# Reading a minibinder's interface with RimI, substitution by substitution

The target is the ribosomal protein S18 acetylase RimI from Actinomycetes: MKIRRITDLDDVVAAGHLFDSTPLAEATQRFLDDERHHLLIAYVDDQPVGMVTGVEMTHPDKGTEMFVYELGVEEPFQKRGIAKALVSALGALGHSRGCHGMWTATGEDNAAAVATYSSVGAATEKGQVVFGWRWE

The starting design is a 73-residue minibinder: SEEAAQKLIEALEDFSEMLKAGEYDEDAFFDVINAAIELEEDEFDDDDEDERTKYLLQVIEIIYSMIDEVRAQ

Predicted structure:
Amino acid sequence: MKIRRITDLDDVVAAGHLFDSTPLAEATQRFLDDERHHLLIAYVDDQPVGMVTGVEMTHPDKGTEMFVYELGVEEPFQKRGIAKALVSALGALGHSRGCHGMWTATGEDNAAAVATYSSVGAATEKGQVVFGWRWE
Amino acid sequence: SEEAAQKLIEALEDFSEMLKAGEYDEDAFFDVINAAIELEEDEFDDDDEDERTKYLLQVIEIIYSMIDEVRAQ
Repeated sequence: MKIRRITDLDDVVAAGHLFDSTPLAEATQRFLDDERHHLLIAYVDDQPVGMVTGVEMTHPDKGTEMFVYELGVEEPFQKRGIAKALVSALGALGHSRGCHGMWTATGEDNAAAVATYSSVGAATEKGQVVFGWRWE
Repeated sequence: SEEAAQKLIEALEDFSEMLKAGEYDEDAFFDVINAAIELEEDEFDDDDEDERTKYLLQVIEIIYSMIDEVRAQ
């Protein structure tokens, strides 16, 4: 297995099956053009089998944190430590770039995600509420 | 293997030199990550997920320590 940080649209397209939904071309280009956005892909035998995305979020009073937005590993490749490796590599990348922490949110019923994040040293915080606005 | 272990040592040395020079190089960072994964794959079977994760996290801790040491200077 090898982990790469992706900077080319063609590599995102080739790994499109790893995302929850098909990557959108314009949004992908905006993502790749911003150094604060990170896509790491795990390859086994040159095949993309897992991914993690993160964004550096900077606040005037809080500094910079890495936010983990999406994590996915193809079912045949699950339970091989790939998701843990991806999250750990993203955390180390964020630290090396000046982030003072990393965080994410997931549903309490997502046992696989909870187990992955806990196994790589995340502290759990409960009682959060997610609010959203939709314009369309 | 001895070759995979030597690759990891060299990658860590290159990463340390990059940090001391004050120049971040993304390639040097991923050379460490991928050298650690290669050594892990040589030493453990696919069924040993917990041991493989533990090994990678030890290398990650080394990376953190190198970063923190350079920043303390």

The site on RimI combines its N-terminal residues M1 to R5, the strand residue L40, a loop from K79 to G81, and a helical stretch from K84 to R97, with S119 and V120 nearby. The binder faces it mainly with its second and third helices.

All structures and binding changes here come from a computer model, and none is measured. Each mutant is compared with the parent, meaning the best design so far, which stays in place unless a mutant beats it. Substitutions are always in the binder.

## F30->V

The binder's F30 rests against the target's I3, R5, L40 and L93. After F30->V, how well does it bind? Less well than before, the model predicts. Valine only grazes RimI's I3, R4 and R5, and seems too short to cover the patch that the ring spans.

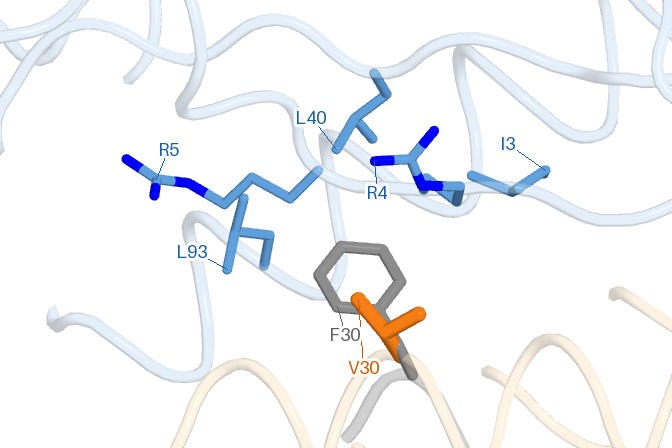
F30->V near the target's I3, R5, L40 and L93, with the old side chain gray, the new one orange and target residues blue. Each close-up shows one of several predicted models, with close polar atoms joined by dashes; a bond that most other predictions lack is treated as absent in the text.

## F29->W + N34->W

F29 contacts RimI's A92 and L93, while N34 lies against its K2 and hydrogen-bonds to its I3 backbone. Do tryptophans at both positions enhance affinity? No, predicted affinity is comparable. The binder shifts: W29 adds the target's S96, and W34 meets its M1, I82 and A85. New contacts may offset lost ones, including the salt bridge from the binder's E26 to R5.

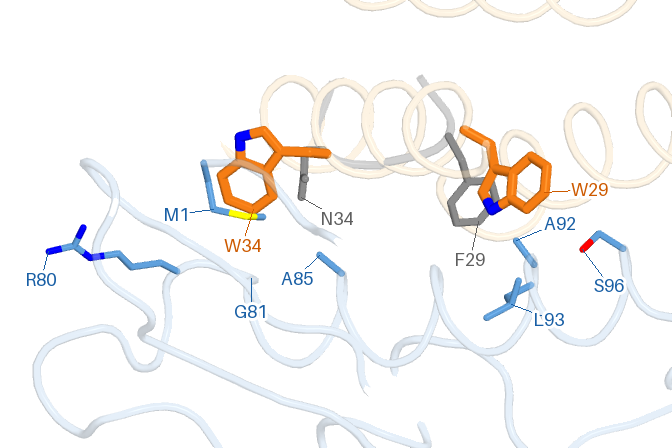
F29->W + N34->W near the target's M1, A85, A92, L93 and S96, with the old binder laid onto the new pose.

## E41->R

E41 touches the target's M1 and hydrogen-bonds to its backbone. Which way does affinity move with arginine here? Downward, the model says. R41 hardly reaches M1, and the hydrogen bond goes. A carboxylate probably suits the start of a chain, with its free amino group, better than a positive side chain does.

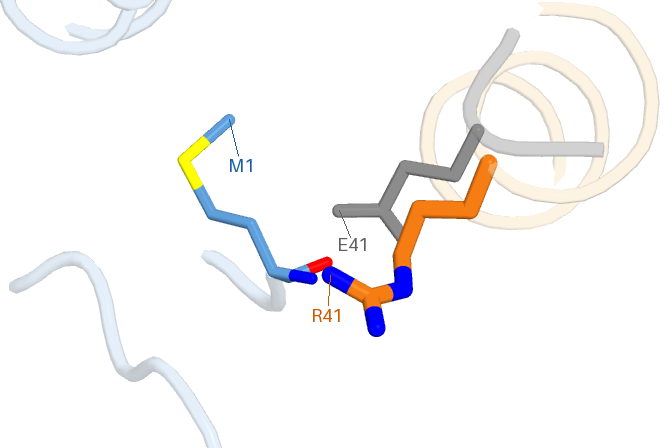
E41->R beside the target's M1.

## I67->E

I67 leans on RimI's H95 and S96. Where does I67->E stand relative to the parent? Far ahead in predicted binding, and it becomes the new parent. Glutamate keeps both contacts and adds hydrogen bonds to both residues. The likely lesson is that histidine and serine offer polar groups that an isoleucine leaves unpaired.

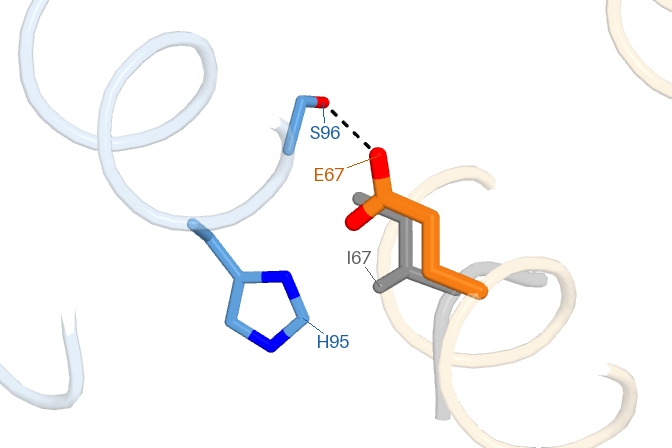
I67->E beside the target's H95 and S96.

## D46->S

D46, in a binder loop, only brushes the target's K79 and R80. Is D46->S at least as good as the parent? Yes, it is predicted to match it. Serine makes no lasting contact, and nearby interactions rearrange a little. The aspartate appears to contribute little here, despite its positive neighbors.

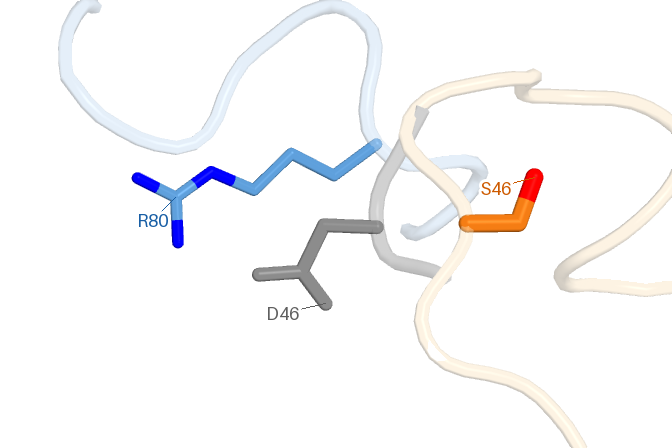
D46->S near the target's R80.

## Y64->F

Y64 sits against RimI's A92 and H95. Is the phenylalanine mutant predicted to bind less well? No, about as well, by the model's estimate. The ring keeps the same partners, which suggests that the tyrosine hydroxyl is dispensable in this parent.

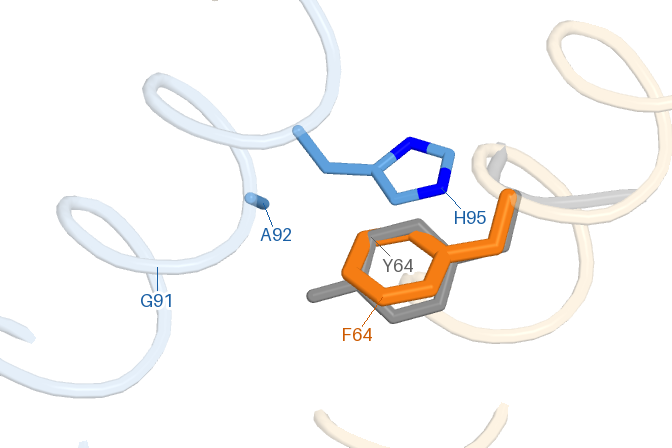
Y64->F with the target's G91, A92 and H95.

## R71->Y

R71 hydrogen-bonds to the target's backbone at H95 and S96. How does binding fare after R71->Y? It is predicted to be weaker. Tyrosine finds no stable partner. The end of a helix exposes backbone carbonyls, and a long, flexible donor like arginine seems better able to reach them than a rigid ring.

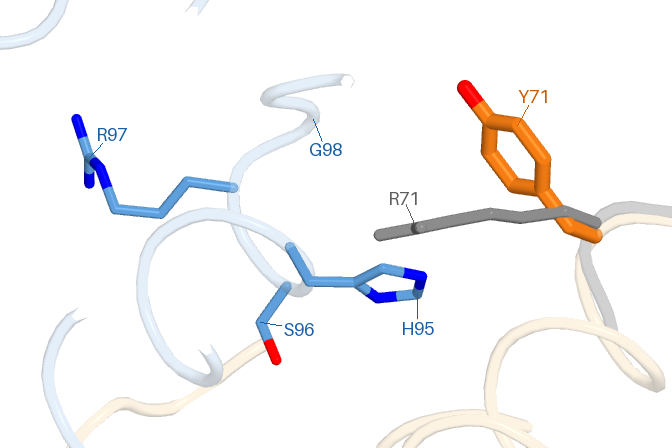
R71->Y near the target's H95, S96, R97 and G98.

## F29->Y + L56->I

F29 meets RimI's A92 and L93, and L56 meets its A85. Does this pair of substitutions raise affinity? No, computed affinity is greatly diminished. Y29 keeps its contacts and adds a hydrogen bond to the target's A89 backbone, while I56 leaves A85 and only skims S88. Burying a hydroxyl could be costly, as could losing the leucine contact, but the two effects can't be separated.

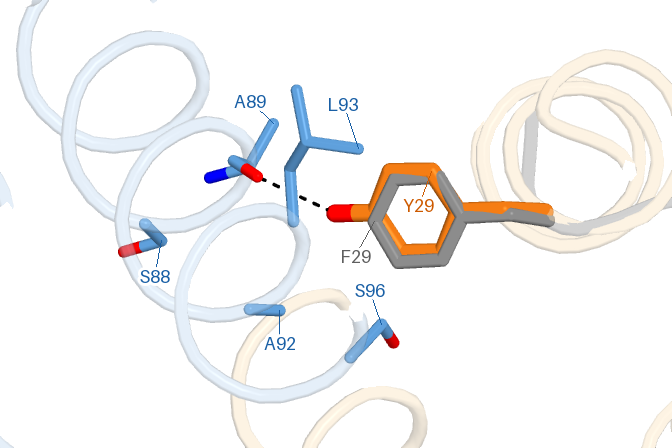
F29->Y among the target's S88, A89, A92, L93 and S96.

## T53->E + L56->V

T53 lies against the target's K84, and L56 against its A85. In which direction does this mutant take affinity? Steeply downward, in the prediction. E53 stays on K84 and hydrogen-bonds to the A85 backbone, but V56 loses touch with RimI, and the binder's E49 loses its bond to the G81 backbone. Both mutants that replace L56 with a beta-branched residue fare badly, casting suspicion on that change, though neither isolates it.

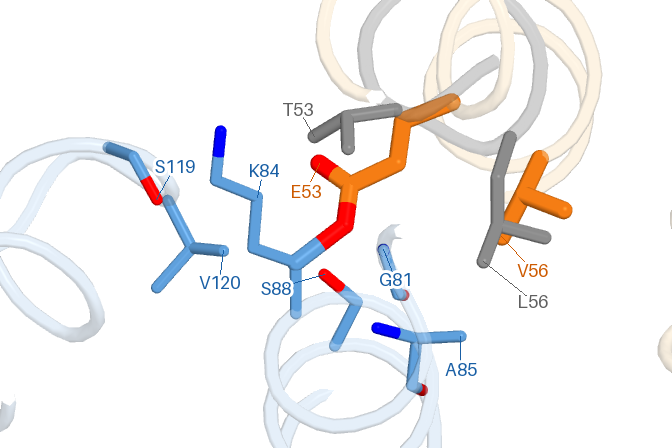
T53->E + L56->V near the target's G81, K84, A85 and S88.

## I37->S

I37 nestles against RimI's M1 and I3. How does I37->S compare with the parent? It is predicted to fall far behind. Serine gains a hydrogen bond to the M1 backbone but gives up the packing against both residues. A small polar group is apparently a poor trade for covering two greasy side chains.

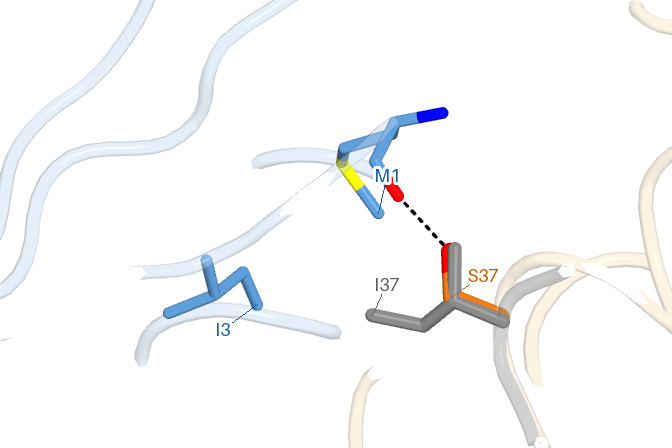
I37->S with the target's M1 and I3.

## F29->L

F29 again starts out against the target's A92 and L93. Can leucine at least equal it? Yes, the model has F29->L surpassing the parent, so it is carried forward. Leucine keeps both contacts. Elsewhere, the binder's F30 regains RimI's I3, I33 reaches A89, and Y64 hydrogen-bonds to the G91 backbone. The smaller side chain may let its neighbors settle closer.

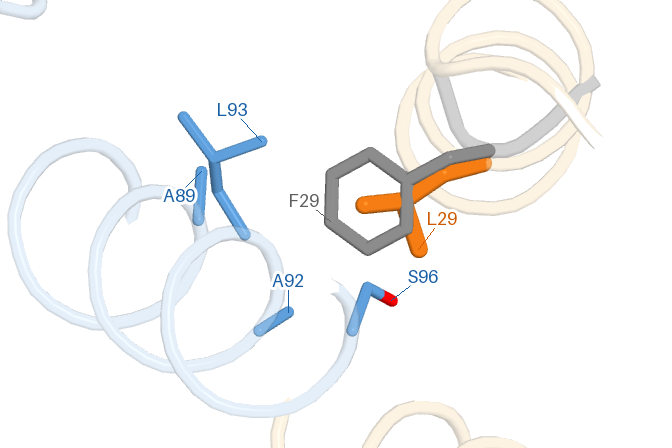
F29->L among the target's A89, A92, L93 and S96.

## Y24->R + T53->N

Y24 touches RimI's S96, and T53 its K84. Is this mutant predicted to bind less well than the parent? No, it is expected to do about as well. R24 lies against the target's R97, despite their like charges. N53 hydrogen-bonds to the G81 backbone as the binder's E49 lets go of it, so one bond may simply stand in for another.

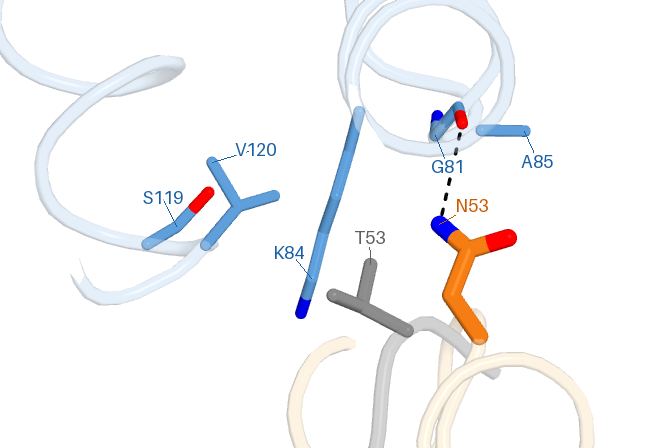
T53->N near the target's G81, K84 and A85.

## E40->A + L57->Q

The binder's E40 has no consistent contact with the target, and L57 only grazes RimI's S88, S119 and V120. How well does the binder do with both replaced? It is predicted to bind better, and both substitutions enter the parent. A40 stays clear of the target, while Q57 hydrogen-bonds to S88. That bond is a plausible explanation, but removing the charge at position 40 could also matter.

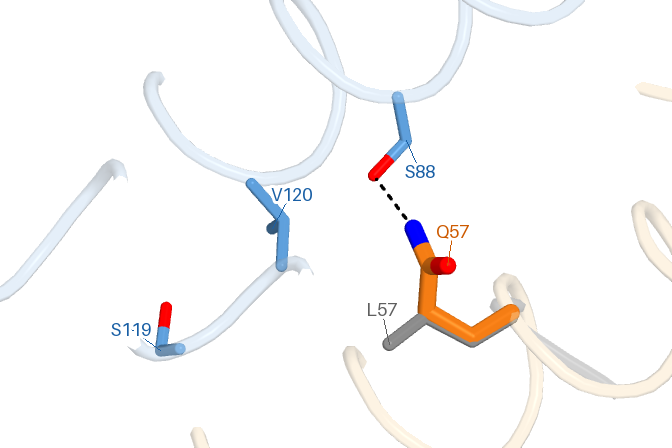
L57->Q near the target's S88, S119 and V120.

## Y64->M

Y64 now contacts the target's A92 and H95 and hydrogen-bonds to the backbone of G91 and A92. Does methionine improve affinity? No, the two are comparable in the model. M64 retains only H95, so neither the ring nor those hydrogen bonds appear essential.

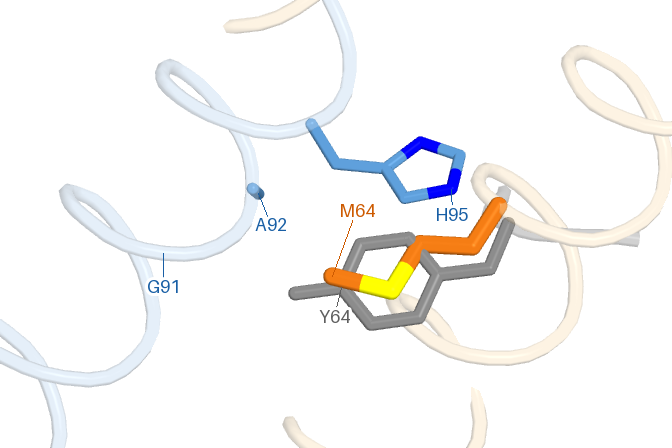
Y64->M with the target's G91, A92 and H95.

## Y64->W + E67->H

Y64 engages RimI's G91, A92 and H95, while E67 hydrogen-bonds to its H95 and S96. Where does affinity go when both change? Sharply down, according to the model. W64 touches H95 and H67 touches S96, without the old hydrogen bonds. The binder's D68 and R71 also lose bonds to H95 and the S96 backbone. Earlier mutants make the loss of E67 the likelier cause, though tryptophan's bulk may contribute.

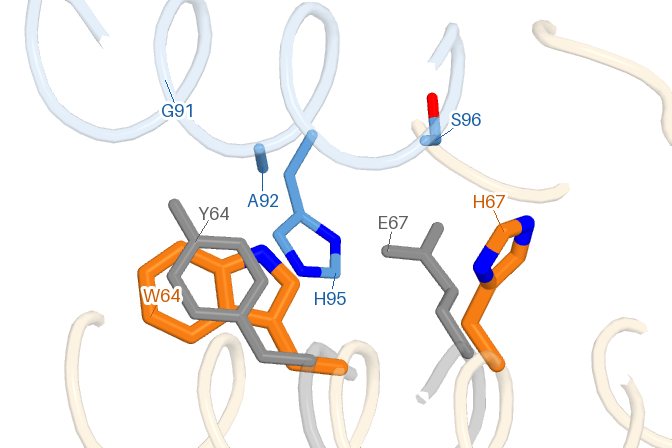
Y64->W + E67->H with the target's G91, A92, H95 and S96.

## N34->E

N34 lies along the target's K2 and hydrogen-bonds to its I3 backbone. Where does glutamate leave the binder relative to the parent? Far behind, in computed binding. E34 keeps those interactions and even adds a salt bridge to K2. However, the binder's E26 loses its bridge to R5, I37 slips off I3, and E41 loses its bond to M1. An attractive charge pair seems to come at its neighbors' expense.

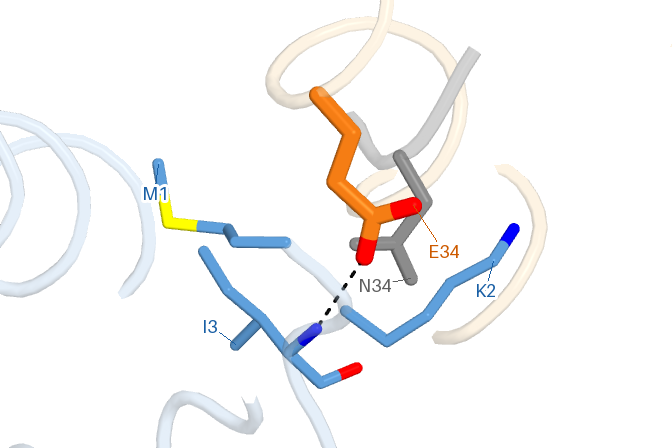
N34->E with the target's M1, K2 and I3.

## T53->V

T53 rests on RimI's K84. Does valine hold its own here? Yes, predicted binding is level with the parent's. Valine has much the same shape, keeps K84 and adds the target's G81, so the threonine hydroxyl is probably unnecessary.

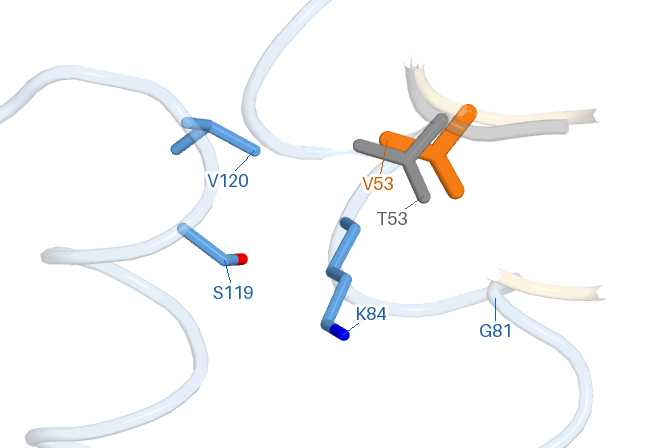
T53->V near the target's G81, K84, S119 and V120.

## N34->R

N34 still pairs with the target's K2 and I3 backbone. Would arginine weaken binding? Yes, that is the prediction. R34 stays against K2, bringing like charges together, and loses the backbone hydrogen bond. Since glutamate also does poorly, this spot may prefer a neutral residue to either charge.

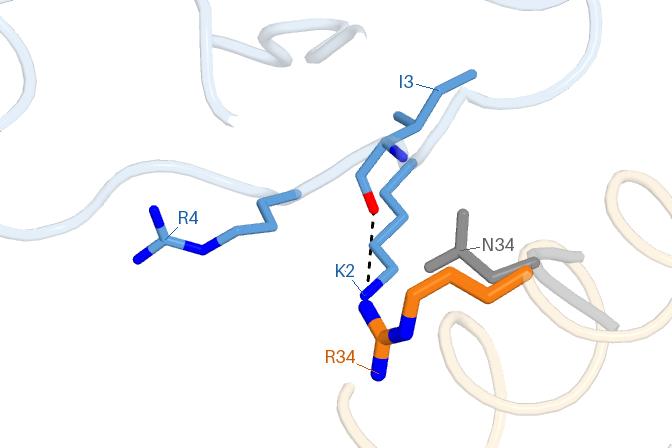
N34->R with the target's K2, I3 and R4.

## F30->I + I33->M

F30 covers RimI's I3, R5 and L40, and I33 touches its A89. How does the binder fare with both substitutions? It is expected to bind less well. M33 keeps A89, but I30 makes only glancing contact with I3 and L40. This echoes F30->V and points to the missing ring, although a cost from methionine can't be excluded.

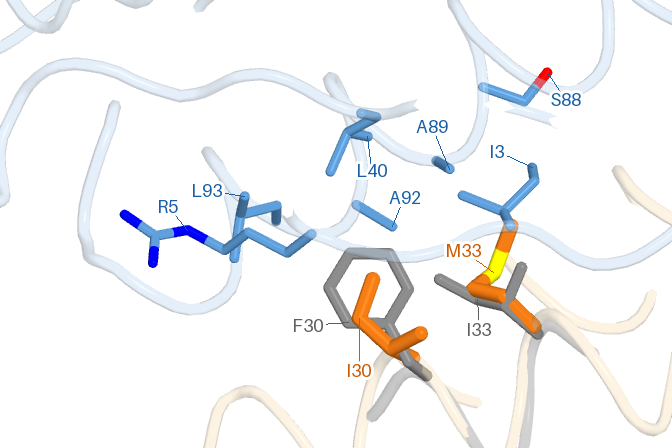
F30->I + I33->M near the target's I3, R5, L40, A89 and L93.

## The resulting design

The best design carries F29->L + E40->A + L57->Q + I67->E. It is predicted to bind far better than the start, and the model is confident in its interface.

Its sequence is: SEEAAQKLIEALEDFSEMLKAGEYDEDALFDVINAAIELAEDEFDDDDEDERTKYLQQVIEIIYSMEDEVRAQ

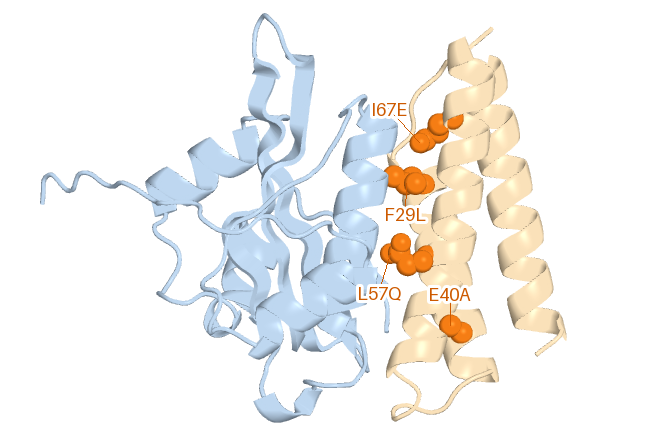
The final complex, with the target pale blue, the binder pale orange and side chains that differ from the start as orange spheres.

## What RimI wants from a binder

The predictions favor hydrophobic coverage from the binder's second helix: phenylalanine at 30 over the target's I3, R5 and L40, isoleucine at 37 against M1 and I3, and leucine at 29 against A92 and L93. Beside these, they favor asparagine at 34 and glutamate at 41 for bonding to the target's N-terminal backbone.

On the third helix, the model prefers polar partners for the target's H95 and S96, above all glutamate at 67, supported by arginine at 71. Leucine at 56, against A85, looks worth keeping, and glutamine at 57, facing S88, looks useful alongside alanine at 40, though the evidence for these comes from paired substitutions. There is more freedom elsewhere, with serine tolerated at 46, valine at 53, and phenylalanine or methionine at 64.

The predictions argue against shrinking the binder's F30 or I37, placing either charge at 34, reversing the charge at 41, or swapping the arginine at 71 for tyrosine. A new hydrogen bond or salt bridge seems to pay off when it preserves the surrounding contacts, and can be costly when it displaces them.